# Fitting a nanobody to a Mucilaginibacter DUF6265 protein

This site asks a binder to do two kinds of chemistry side by side. Its strands present aromatic and aliphatic side chains, while its loops expose backbone groups and polar residues. Burying the former is generally cheap, but burying the latter means replacing their hydrogen bonds to water.

The target is a DUF6265 domain-containing protein from Mucilaginibacter, possibly a single domain of it, and the binder is a 124-residue nanobody. All structures and binding outcomes here come from computation, and none is measured.

Target sequence: MKKYLPVLTIILCSFITADNFATLHQLVGGTWKMKKKDGYTCEKWVKVNGNELKSTAFNIKGKDTSVYESVSLTNKNGVIAYTVTGAGNSQPVAFKLTTVNNNQFIFSNPAHDFPQQVVYQFINPDSIHAWVDGKYNGKVEKIDFYYKRTK

Starting binder: QVQLVESGGGSVQAGGSLRLSCAASGSTFSSNPAAWFRQAPGKGREGVAVIFLYGLYADAVKGRFTISQDNAKNTLYLQMNSLKPEDTAMYYCAAAKDSSIALMGTNEGRYDYWGQGTQVTVSS

Numbering is sequential along each chain and follows no antibody scheme. Each step makes one edit to the best design so far and is compared with it.

## The margins of the interface

The first step changes G to R at position 105, in CDR3. Under this variant, interaction with the target is predicted to be strongly disfavoured. Binder G105 only grazes target D113 and F114, and with arginine there is no reliable model of the complex. Although arginine could in principle pair with the aspartate, the loop may need glycine's small size or backbone freedom.

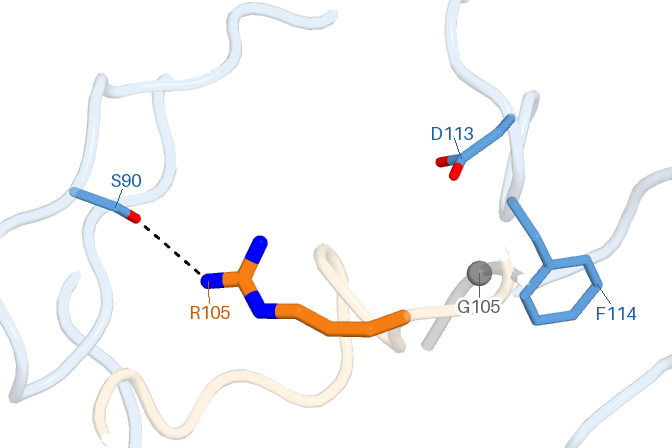
G to R at binder position 105 near target S90, D113 and F114, with the old side chain in gray, the new one in orange and target residues in blue. Throughout, dashed lines are the polar contacts of just the one model drawn; some don't hold up in repeat predictions, and the text doesn't count them.

With A to K at position 58 introduced in CDR2, predicted affinity falls. The alanine lightly touches target Y136 and N137, and the lysine variant cannot be placed with confidence. A long, charged side chain may be hard to accommodate there.

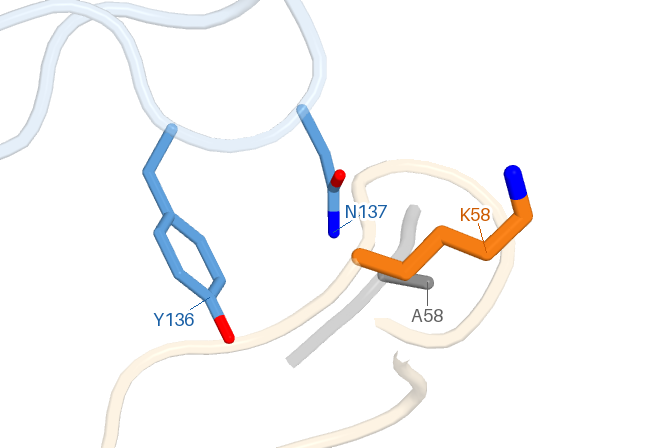
A to K at binder position 58, with target Y136 and N137.

Changing S to D at position 31, in CDR1, makes the binder bind much worse in the prediction. The serine just brushes target S66, and the aspartate variant has no dependable binding geometry. So faint a contact does not explain so large a loss.

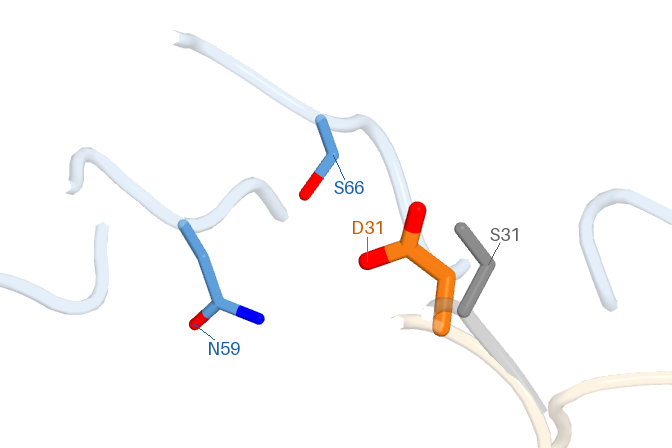
S to D at binder position 31, laid onto the earlier design's pose, with target N59 and S66.

## CDR2 and the strand surface

With Y to F at position 54, the binder is expected to hold the target more tightly. The tyrosine packs against target I143, whereas the phenylalanine also reaches M34 and F145. Removing the hydroxyl plausibly lets the ring settle among these nonpolar side chains. The gain comes even though binder S99 loses its backbone hydrogen bond to target A87, and binder R110 its salt bridge to target D113. The best design so far now carries F54.

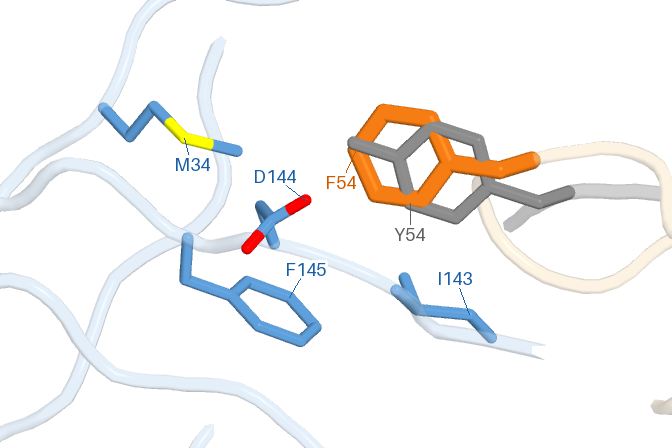
Y to F at binder position 54, with target M34, I143, D144 and F145.

Next door, L to N at position 53 is predicted to disfavour the interaction heavily. The leucine rests on target Y68 and F145, while asparagine yields no credible complex. A polar amide is probably a poor substitute for hydrocarbon against these rings.

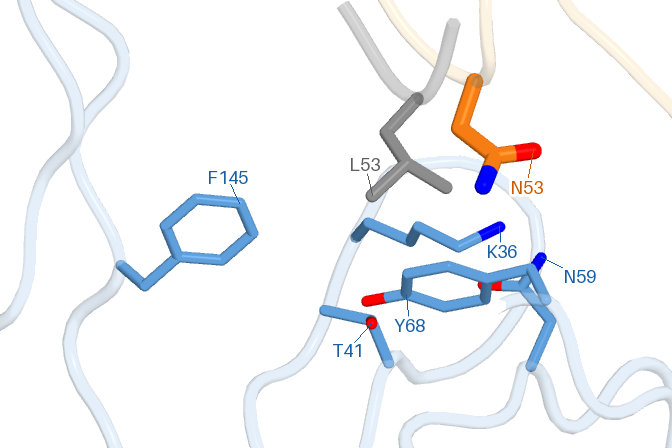
L to N at binder position 53, laid onto the earlier design's pose, with target residues including Y68 and F145.

## CDR3 and the target's glycine-rich loop

Once S to L at position 99 is introduced, computed affinity drops sharply. The serine lies against target Y68 and hydrogen-bonds to its backbone; the leucine variant has no trustworthy placement. Leucine cannot make that side-chain bond, and its bulk may also crowd the site.

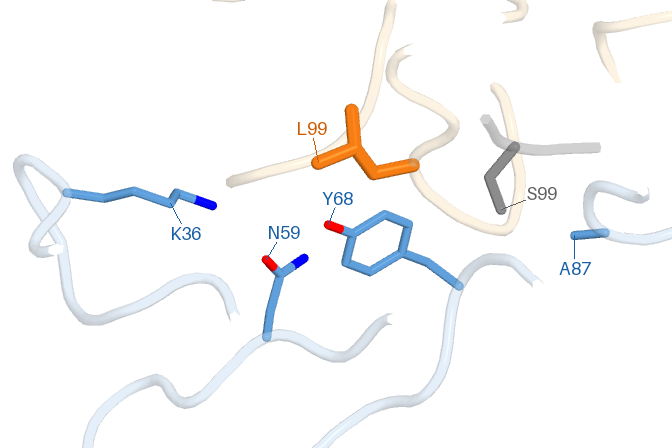
S to L at binder position 99, with target K36, N59, Y68 and A87.

The edit D to E at position 98 makes the modelled binding worse. The aspartate nestles against target G86, G88 and S90, hydrogen-bonding to the backbone from A87 through S90 and to the S90 side chain. Glutamate keeps the side-chain bond and the packing with G88 and S90, but loses the backbone bonds and the G86 contact.

Elsewhere, binder S99 regains its bond to target A87 and binder N107 meets target D113, while binder I101 and M104 lose contact with target V132 and F114, respectively. Since the charge is unchanged, the extra methylene probably makes the side chain too long for this loop.

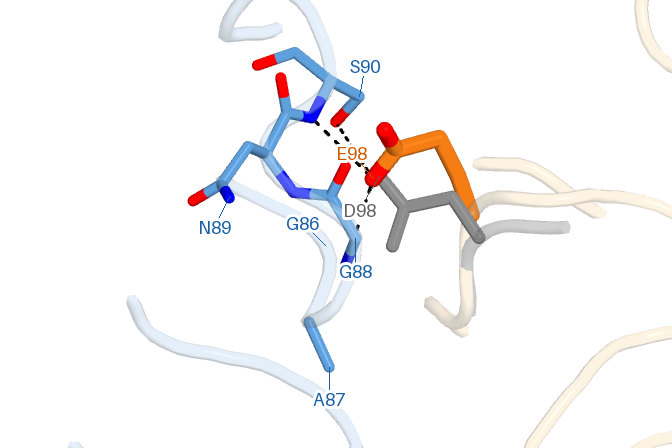
D to E at binder position 98, with target G86, A87, G88, N89 and S90.

With D to G at position 98, the binder is predicted to grip far more loosely. Glycine has no side chain to take over the aspartate's hydrogen bonds, and no convincing complex emerges. Added flexibility in CDR3 may contribute. The best design so far keeps D98.

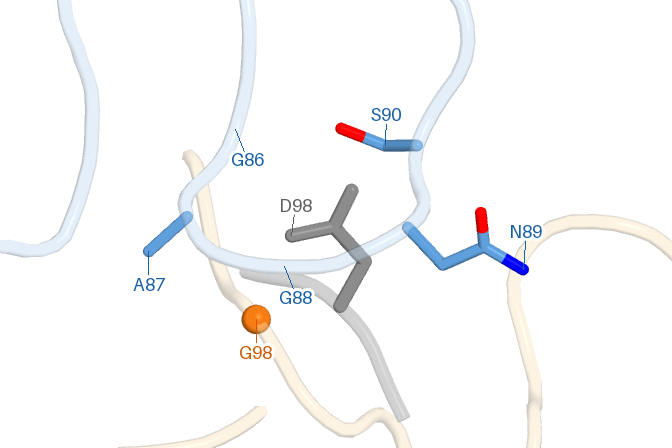
D to G at binder position 98, with the target stretch from G86 to S90.

## CDR2 beside target Y136

Under Y to G at position 57, the modelled interaction is strongly disfavoured. The tyrosine makes only glancing contact with target Y136 and E141, yet the glycine variant's placement is uncertain. The contacts do not account for this; the ring may instead support the binder's own structure.

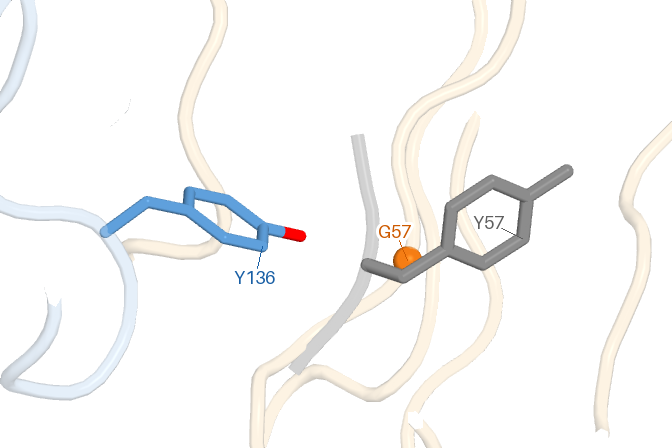
Y to G at binder position 57, laid onto the earlier design's pose, with target Y136.

Introducing L to E at position 56 lowers predicted affinity steeply. The leucine sits among target F114, Y136, E141 and I143, and glutamate gives no reliable complex. The likely problem is a carboxylate buried in mostly nonpolar surroundings, close to the like charge of target E141.

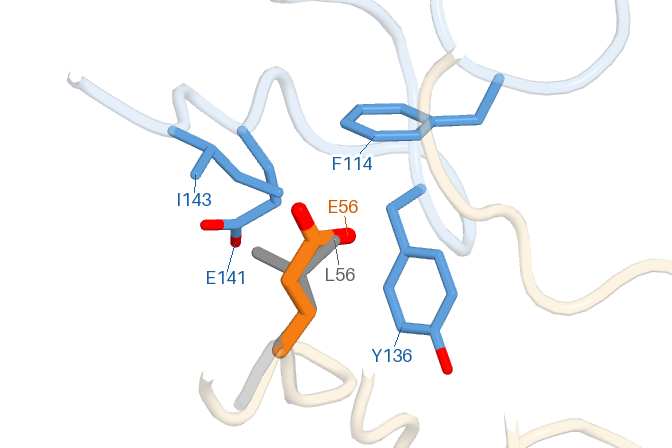
L to E at binder position 56, laid onto the earlier design's pose, with target F114, Y136, E141 and I143.

## CDR3 across the strands and loops

Changing A to S at position 102 makes predicted binding much worse. The alanine touches target V84, and its backbone hydrogen-bonds to target H112. With serine, the complex cannot be modelled confidently. The size change is small, which suggests that a hydroxyl is unwelcome on this nonpolar surface.

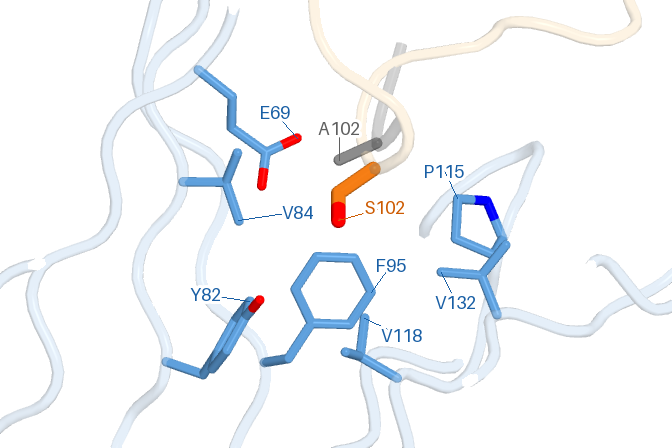
A to S at binder position 102, with target residues including V84, F95, P115 and V118.

With T to W at position 106, the binder is expected to bind far more loosely. The threonine hydrogen-bonds to target D113 through both backbone and side chain, and packs against target Y136 and N137. Tryptophan leaves the binding geometry unresolved, perhaps because it removes the hydroxyl and demands much more room.

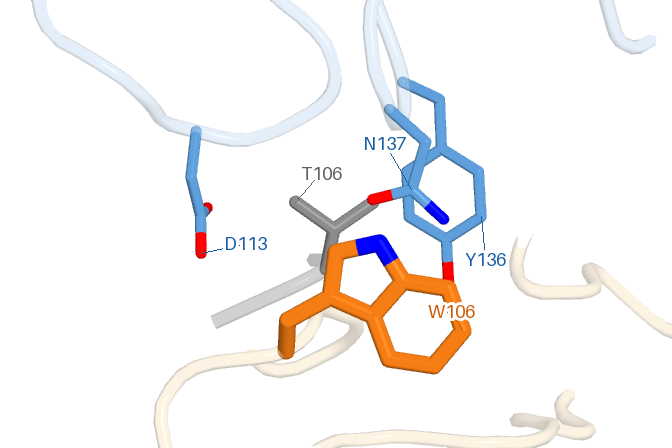
T to W at binder position 106, with target D113, Y136 and N137.

Under G to I at position 105, the computed interaction is heavily disfavoured. The glycine now skims target D113, F114 and Y136, and isoleucine, like arginine, produces no dependable complex. Similar results from charged and nonpolar replacements point to limited space or a backbone shape that needs glycine.

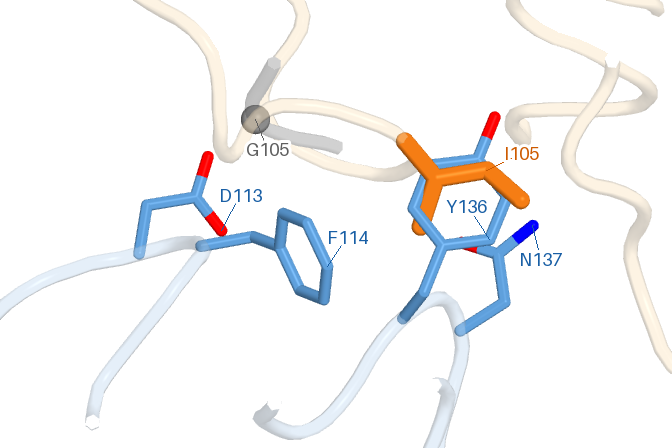
G to I at binder position 105, laid onto the earlier design's pose, with target D113, F114, Y136 and N137.

With A to F at position 102 introduced, predicted affinity rises greatly. Phenylalanine keeps alanine's contact with target V84 and its backbone bond to H112, and adds packing against target E69, F95, P115 and V118. Together with the serine result, this suggests a largely hydrophobic pocket that alanine underfills.

The rest of the interface adjusts too. Binder E46 and the backbone of binder D59 gain hydrogen bonds to target N137, and D59 also meets target G138. Binder L53, I101 and M104 lose their respective contacts with target F145, V132 and F114. F102 joins F54 in the best design so far.

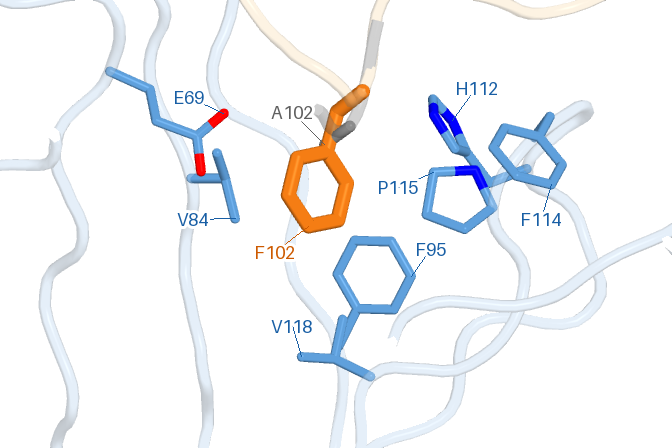
A to F at binder position 102, with target E69, V84, F95, H112, F114, P115 and V118.

On that background, D to S at position 98 leaves predicted binding about the same. Of the aspartate's hydrogen bonds, serine retains the one to the backbone of target G88, and it still packs against G88 and S90. A short polar side chain that reaches the backbone may be enough, even without charge. The glutamate and glycine variants lack F102, however, so comparison with them is imperfect. D98 stays.

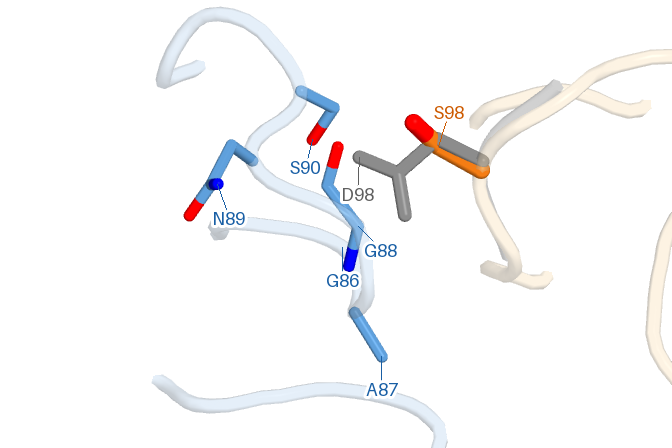
D to S at binder position 98, with target G86, A87, G88, N89 and S90.

## The whole complex

The best design overall carries Y to F at position 54 and A to F at position 102. It is predicted to bind far better than the starting nanobody, and its interface is modelled with confidence.

Final binder: QVQLVESGGGSVQAGGSLRLSCAASGSTFSSNPAAWFRQAPGKGREGVAVIFLFGLYADAVKGRFTISQDNAKNTLYLQMNSLKPEDTAMYYCAAAKDSSIFLMGTNEGRYDYWGQGTQVTVSS

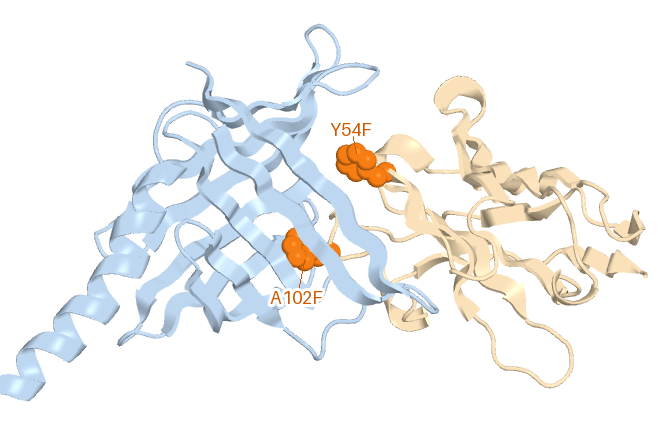
The final complex, with the target in pale blue, the binder in pale orange and the side chains that differ from the start as orange spheres.

## What this target wants

The predictions favour nonpolar side chains on the target's hydrophobic patches. Binder F102 gives the largest gain, against target V84, F95, P115 and V118, and binder F54 suits target I143 and F145. Leucine is preferred to the polar alternatives tried at binder position 53, against target Y68, and at 56, against target F114, Y136 and I143.

Around these patches, the models favour compact hydrogen-bonding residues: aspartate or serine at binder position 98 for the target's glycine-rich loop, serine at 99 for the Y68 backbone, and threonine at 106 beside target D113. Salt bridges from binder K62 to target E141 and from binder R110 to target D113 are also present, but no step edits them.

The predictions argue against polar groups at binder positions 53, 56 and 102, bulk at 99, 105 and 106, and either a longer side chain or none at 98. They also favour keeping binder S31, Y57 and A58 over the replacements tried, since light contact with the target does not make a position safe to change.